# Side-chain replacements in a minibinder for a Single Cache domain-containing protein

Target, a Single Cache domain-containing protein: MRRTLLLATGLLLAAHTAIASEYATAKDAEAMVTKAISAIKANKQATYDEITAKDPKWVDRDLYPVVYDLQGKVLAHGQNAKQVGKDLIDMKDPDGKLFVKERVDLAQSKGKFWQDYKFTDPVTKKVLPKQMYCEKLEDTVVCAGIYKR

Starting binder: ETVFEAIFKMNEALENADDVDELKEAKKRLVKAVKNTKIGKSKDFLEFLELIDKAIEIFEEYEKGKLSDSKLMSQLYRVQAQLNKVEEEAEKQ

Every structure and binding outcome described here comes from computational prediction, not measurement.

## Helix 4 and the target loop it faces

Problem: The starting binder is the first incumbent, or best design so far. What does E91T, in its helix 4, do?

Solution: The predicted effect is neutral, and the incumbent stays. Neither glutamate nor threonine holds a steady target contact here. The binder repositions, its Asn11 reaching target Leu11 and its Tyr77 reaching target Phe99, to no net advantage.

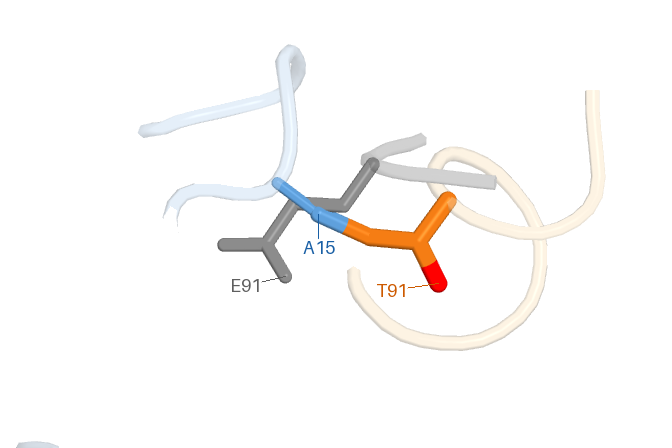
E91T near target Ala15, with the old binder overlaid on the new pose, the old side chain gray, the new one orange and target residues blue. Dashes in these pictures mark polar contacts in a single prediction; a bond that most other predictions lack is treated as absent in the text.

Problem: How does Y77R, in the middle of helix 4, fare?

Solution: It underperforms in silico and is dropped. Binder Tyr77 rests against target Met91, Pro94 and Phe119, whereas the arginine variant cannot be placed reliably. This nonpolar patch probably offers little compensation for burying a charge.

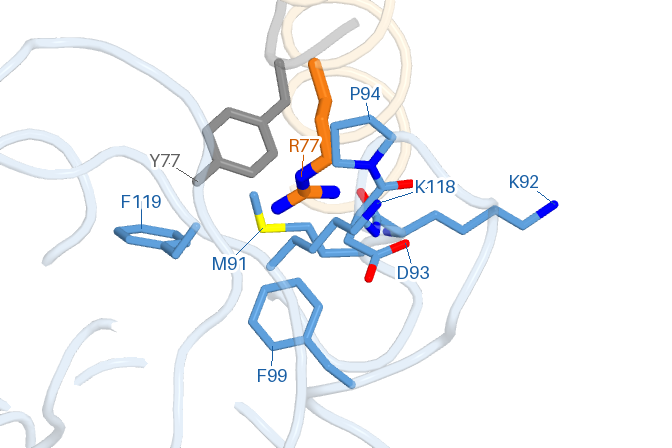
Y77R overlaid on the incumbent's pose, near target Met91, Pro94 and Phe119.

Problem: What happens with I7L+Y77E?

Solution: The predicted effect is negative, with no dependable binding arrangement, so neither is kept. Binder Ile7, in helix 1, has no stable target contact to lose. Glutamate on the nonpolar patch is the likelier cause, though this pair does not isolate it.

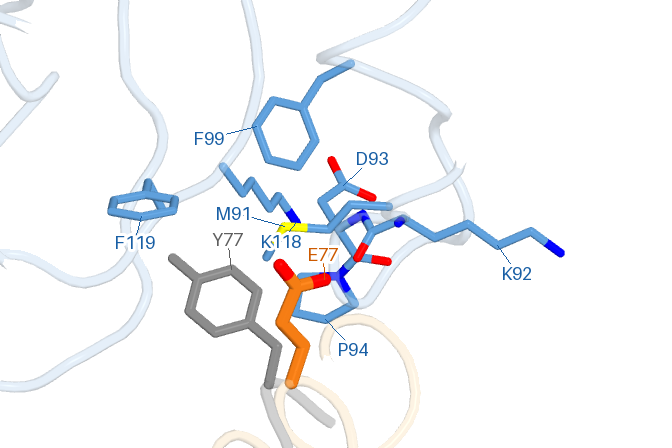
Y77E overlaid on the incumbent's pose, near target Met91, Pro94 and Phe119.

Problem: How does F48I+S70H compare with the incumbent?

Solution: It underperforms in silico and is discarded, its placement uncertain. Binder Ser70 hydrogen-bonds to the target loop's backbone from Asp87 to Met91, a close fit that a histidine ring may disrupt. Binder Phe48, in helix 3, holds no target contact, but replacing it could affect the fold.

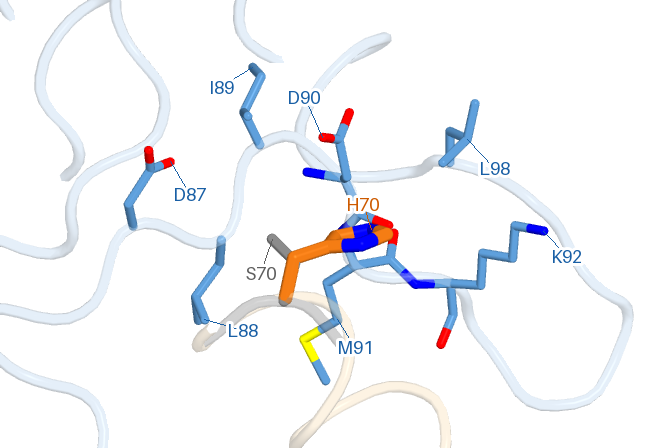
S70H overlaid on the incumbent's pose, beside the target loop from Asp87 to Lys92.

Problem: What follows from K38M+D69H?

Solution: The predicted effect is negative, and the incumbent remains. Binder Asp69 lies against target Lys86 and Asp87 and hydrogen-bonds to the latter's backbone, while the binder's loop residue Lys38 has no steady partner. The variant finds no convincing fit, perhaps because it removes a negative charge beside a lysine.

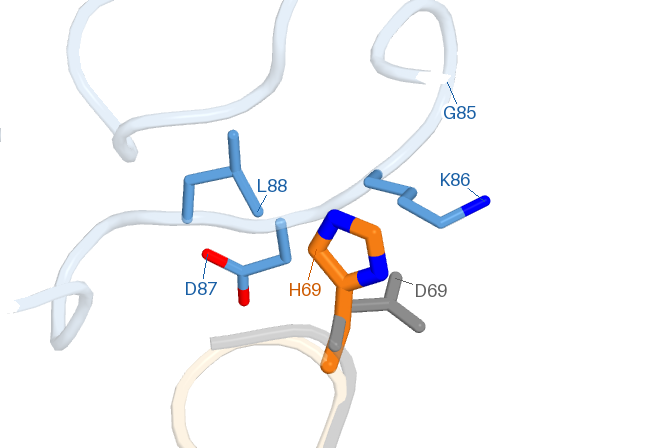
D69H overlaid on the incumbent's pose, near target Lys86 and Asp87.

Problem: What is the effect of A17W+R78M?

Solution: The variant roughly ties in silico and is not adopted. The binder moves, and its Met78 settles against target Pro94, which Arg78 only grazed. In a binder loop, Ala17 brushed target Lys82, but Trp17 finds no lasting partner. Added nonpolar surface does not automatically help.

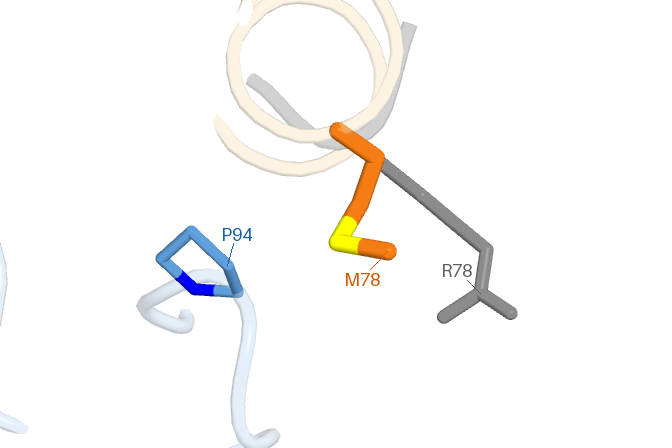
R78M beside target Pro94.

Problem: How does M73I+Q80R, both in helix 4, fare?

Solution: It underperforms in silico, yields no trustworthy complex and is set aside. Binder Met73 sits among target Gln83, Lys86, Leu88 and Met91, where shorter, branched isoleucine may fit poorly. Binder Gln80 only skims target Thr120, but arginine brings bulk and charge that could also be responsible.

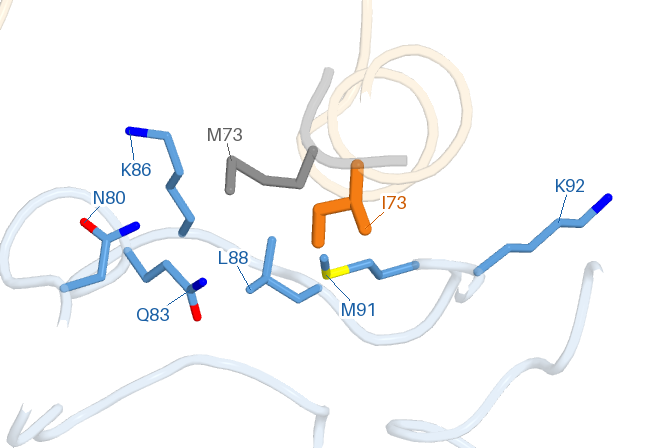
M73I overlaid on the incumbent's pose, near target Gln83, Lys86, Leu88 and Met91.

Problem: What does M73F do alone?

Solution: The predicted effect is positive, and this variant becomes the incumbent. Binder Phe73 keeps target Gln83, Leu88 and Met91 and exchanges Lys86 for Lys82. A broad, rigid ring plausibly covers these nonpolar side chains and the hydrocarbon stems of the polar ones better than methionine does. The gain comes despite a repositioning in which binder Asp69 loses its hydrogen bond to the target's Asp87 backbone.

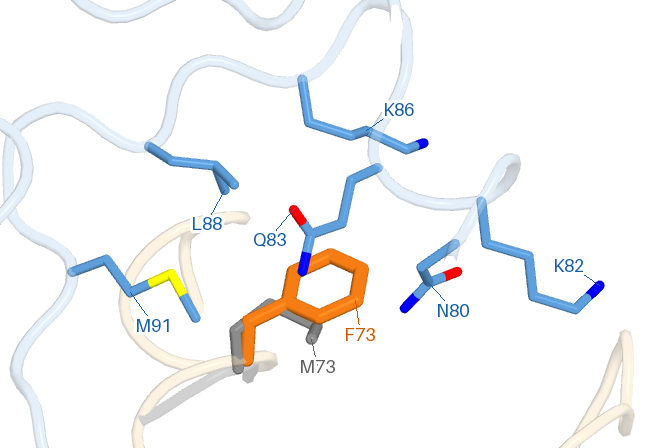
M73F among target Lys82, Gln83, Leu88 and Met91.

## Helix 1 and the flanks of helix 4

Problem: With Phe73 in the binder, what does D69L+L76F do?

Solution: It underperforms badly in silico and is dropped. Binder Asp69 still touches target Lys86, while binder Leu76 has no consistent target contact. Lost charge pairing or crowding by the new ring might explain why no reliable complex emerges.

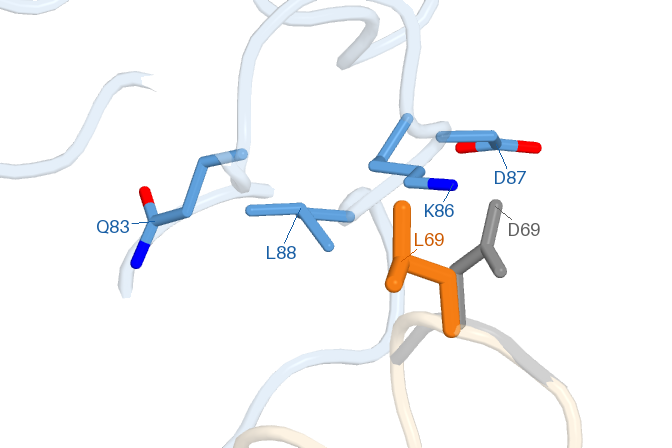
D69L overlaid on the incumbent's pose, near target Lys86 and Asp87.

Problem: How does N11Y+S70P compare?

Solution: The predicted effect is strongly negative, the placement is unresolved, and neither is kept. Binder Asn11, in helix 1, touches target Arg3 and hydrogen-bonds to its backbone. Binder Ser70 bonds to the backbone of target Asp87, Asp90 and Met91. Proline has neither a hydroxyl nor a backbone NH to donate, making it a plausible but unproven cause.

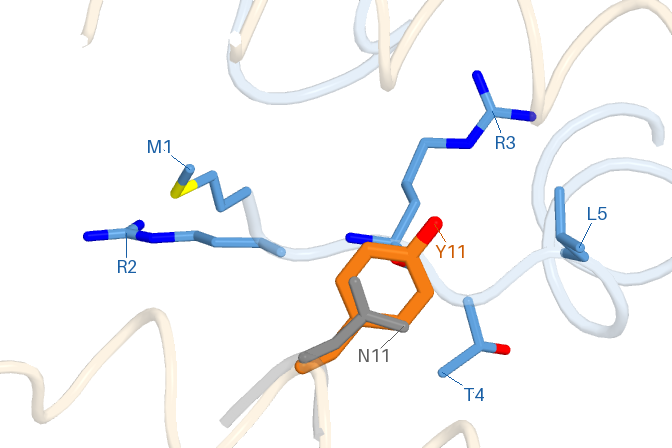
N11Y overlaid on the incumbent's pose, near target Met1 to Leu5.

Problem: What comes of Q80N?

Solution: This variant underperforms by a wide margin in silico, so the incumbent holds. Binder Gln80 now touches and hydrogen-bonds to target Thr120, while the asparagine variant has no well-defined fit. The amide is retained but sits one carbon closer to the backbone, suggesting that reach matters.

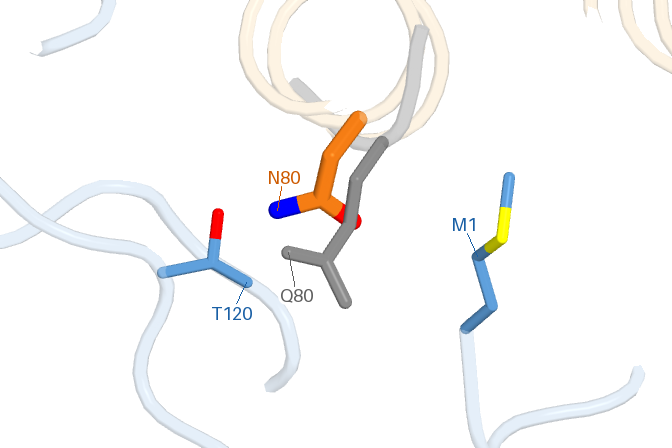
Q80N overlaid on the incumbent's pose, near target Thr120 and Met1.

Problem: What does D18K+F73A do?

Solution: The predicted effect is sharply negative, with no credible docking, and both are discarded. Binder Asp18 forms a salt bridge with target Lys82, which a lysine would tend to repel. Alanine at binder position 73 removes the ring lying against target Lys82, Gln83, Leu88 and Met91. Either loss could suffice.

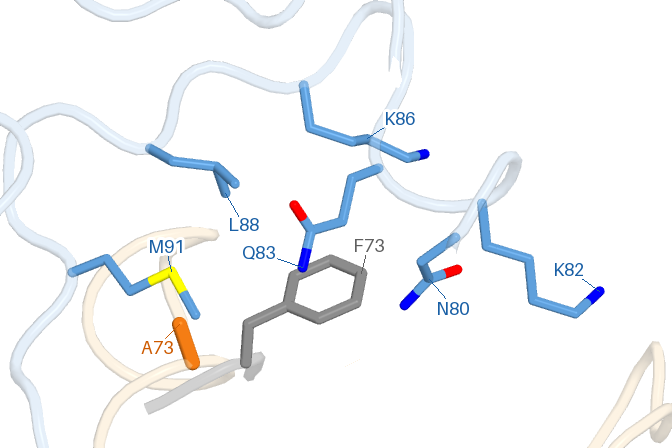
F73A overlaid on the incumbent's pose, near target Lys82, Gln83, Leu88 and Met91.

Problem: How does N16S, in helix 1, fare?

Solution: It draws about level in silico and is not carried forward. Binder Asn16 only brushes target Lys82, whereas Ser16 hydrogen-bonds to it through the backbone. The binder also resettles, bringing its Ile7 to target Leu5 and its Gln80 to target Val127. The contacts do not explain why these additions bring no gain.

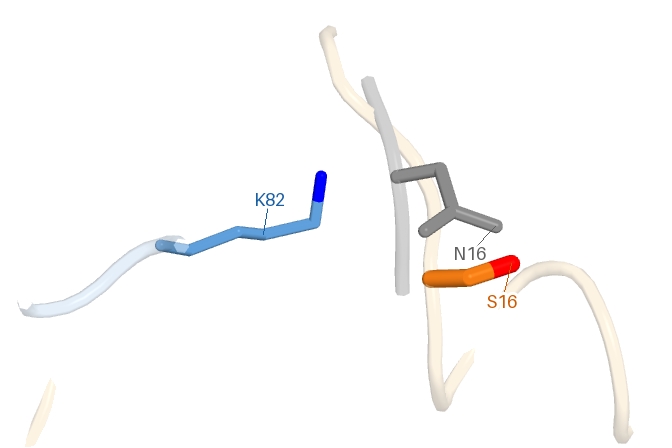
N16S beside target Lys82.

## Around target Phe119, Lys86 and Lys125

Problem: What is the effect of Y77N+Q80N?

Solution: The variant underperforms severely in silico, cannot be positioned with confidence and is dropped. It gives up binder Tyr77's contact with target Phe119 and binder Gln80's with target Thr120. Because Q80N alone is already so costly, the pair says little about asparagine at 77.

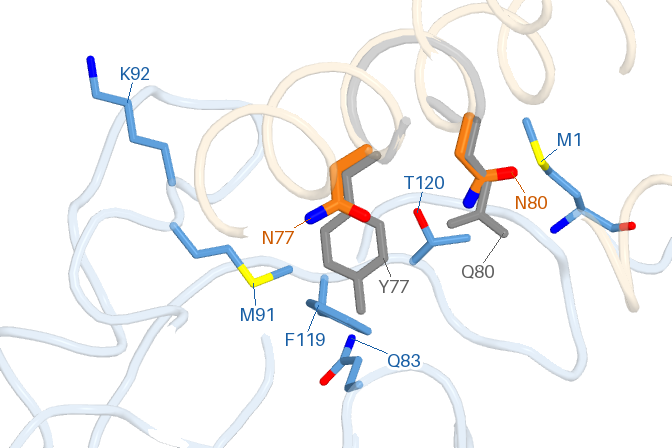
Y77N+Q80N overlaid on the incumbent's pose, near target Met91, Phe119 and Thr120.

Problem: What happens with D44T+Y77L?

Solution: It outperforms the incumbent by a wide margin in silico, and both replacements are carried forward. Binder Tyr77 touched only target Phe119, but Leu77 nestles among Met91, Asp93, Pro94, Phe119 and Val127. As the binder resettles, its Gln80 meets target Val127 and hydrogen-bonds to the Lys125 backbone, while its Asn84 bonds to the Val127 backbone.

Compact, nonpolar leucine probably lets helix 4 seat more snugly. In binder helix 3, Asp44 merely grazed target Leu5 and Thr44 has no steady contact, though a contribution from it cannot be excluded.

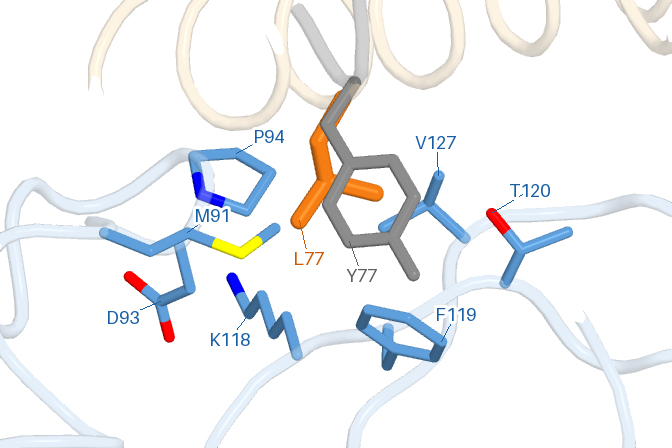
Y77L among target Met91, Asp93, Pro94, Phe119 and Val127.

Problem: How does D69P+L77E compare with this incumbent?

Solution: The predicted effect is heavily negative, with no reliable complex, and neither stays. Glutamate puts a charge where binder Leu77 meets a largely nonpolar patch, which also includes acidic target Asp93. Proline additionally removes binder Asp69 from beside target Lys86, so the blame cannot be apportioned.

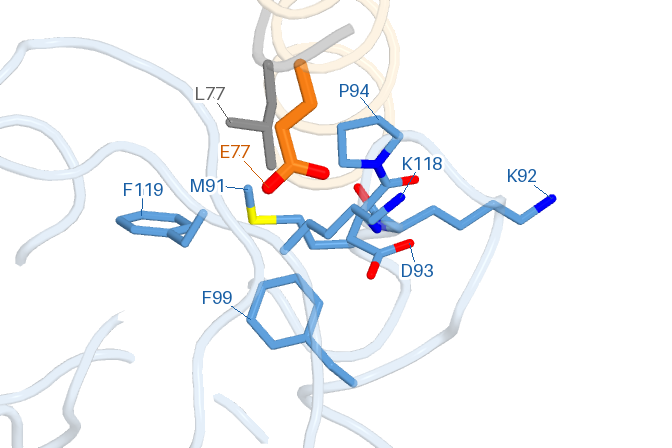
L77E overlaid on the incumbent's pose, near target Met91, Asp93, Pro94 and Phe119.

Problem: What does D69S+S74N do?

Solution: It underperforms greatly in silico and is set aside, its docking uncertain. Binder Ser74 lies against target Lys92 and hydrogen-bonds to its backbone, possibly leaving too little room for asparagine. The loss of binder Asp69's charge beside target Lys86 may matter too.

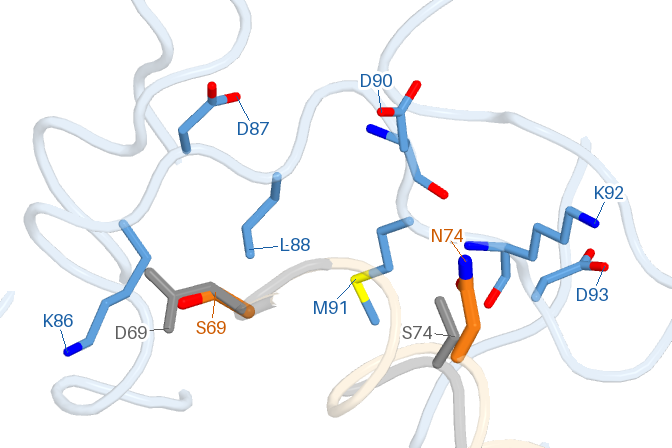
D69S+S74N overlaid on the incumbent's pose, near target Lys86, Asp87 and Lys92.

Problem: What follows from N11Y+N16Y, both in helix 1?

Solution: The predicted effect is positive, and the variant becomes the incumbent. Binder Asn11 had no steady partner in the preceding design, but Tyr11 rests against target Lys125. Binder Tyr16 trades a backbone hydrogen bond with target Lys82 for a hydrogen bond to Gln79 and contact with Asn80. Binder Phe8 also reaches target Lys125, and binder Glu15 gains a backbone hydrogen bond to target Asn80. These gains apparently outweigh binder Ser70 parting from target Leu88 and binder Leu77 from target Asp93.

Aromatic rings suit a lysine's long stem and charged tip, though neither tyrosine is tested alone. N11Y's presence here strengthens the suspicion against S70P in their earlier pairing, although the background has changed.

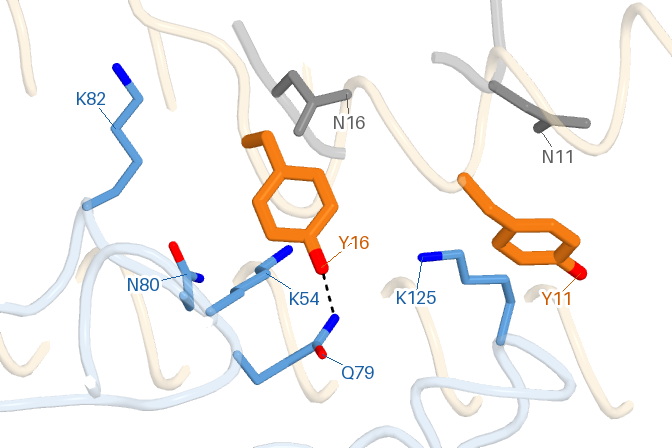
N11Y+N16Y near target Gln79, Asn80, Lys82 and Lys125.

## What the target wants

The best design carries N11Y+N16Y+D44T+M73F+Y77L. It far outperforms the start in silico and has a confidently predicted interface.

Final binder: ETVFEAIFKMYEALEYADDVDELKEAKKRLVKAVKNTKIGKSKTFLEFLELIDKAIEIFEEYEKGKLSDSKLFSQLLRVQAQLNKVEEEAEKQ

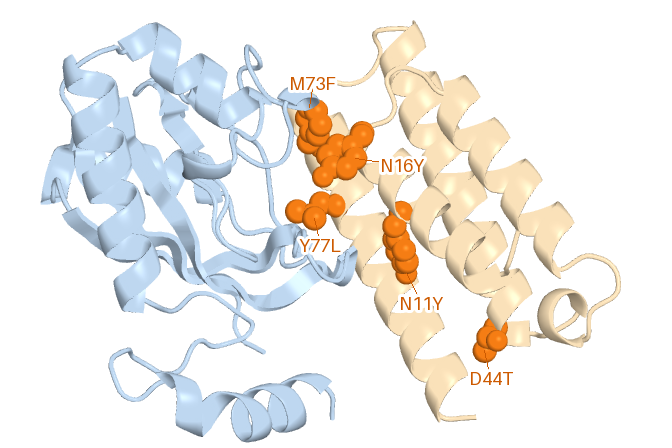
The final complex, with the target pale blue, the binder pale orange and side chains that differ from the start as orange spheres.

The predictions favor a nonpolar center on binder helix 4: phenylalanine at 73 against target Leu88, Met91, Lys82 and Gln83, and leucine at 77 against target Pro94, Phe119 and Val127, with binder Ala81 alongside.

Around it, they favor hydrogen-bonding side chains of the right length. Binder Ser70 and Ser74 engage the backbone of the target's Asp87–Lys92 loop, binder Gln80 reaches target Thr120 and the Lys125 backbone, and binder Asn84 reaches the target's Val127 backbone.

At the edges, the favored design sets acids beside target lysines: binder Glu15 with Lys125, Asp18 with Lys82 and Asp69 with Lys86. Binder Phe8 and Tyr11 add aromatic contact with target Lys125, and binder Tyr16 meets target Gln79 and Asn80.

The predictions argue most directly against arginine at binder position 77 and against shortening binder Gln80. With less certainty, since these are only tested in pairs, they disfavor glutamate at 77, alanine or isoleucine at 73, histidine or proline at 70, asparagine at 74, and removing the acids at 18 and 69.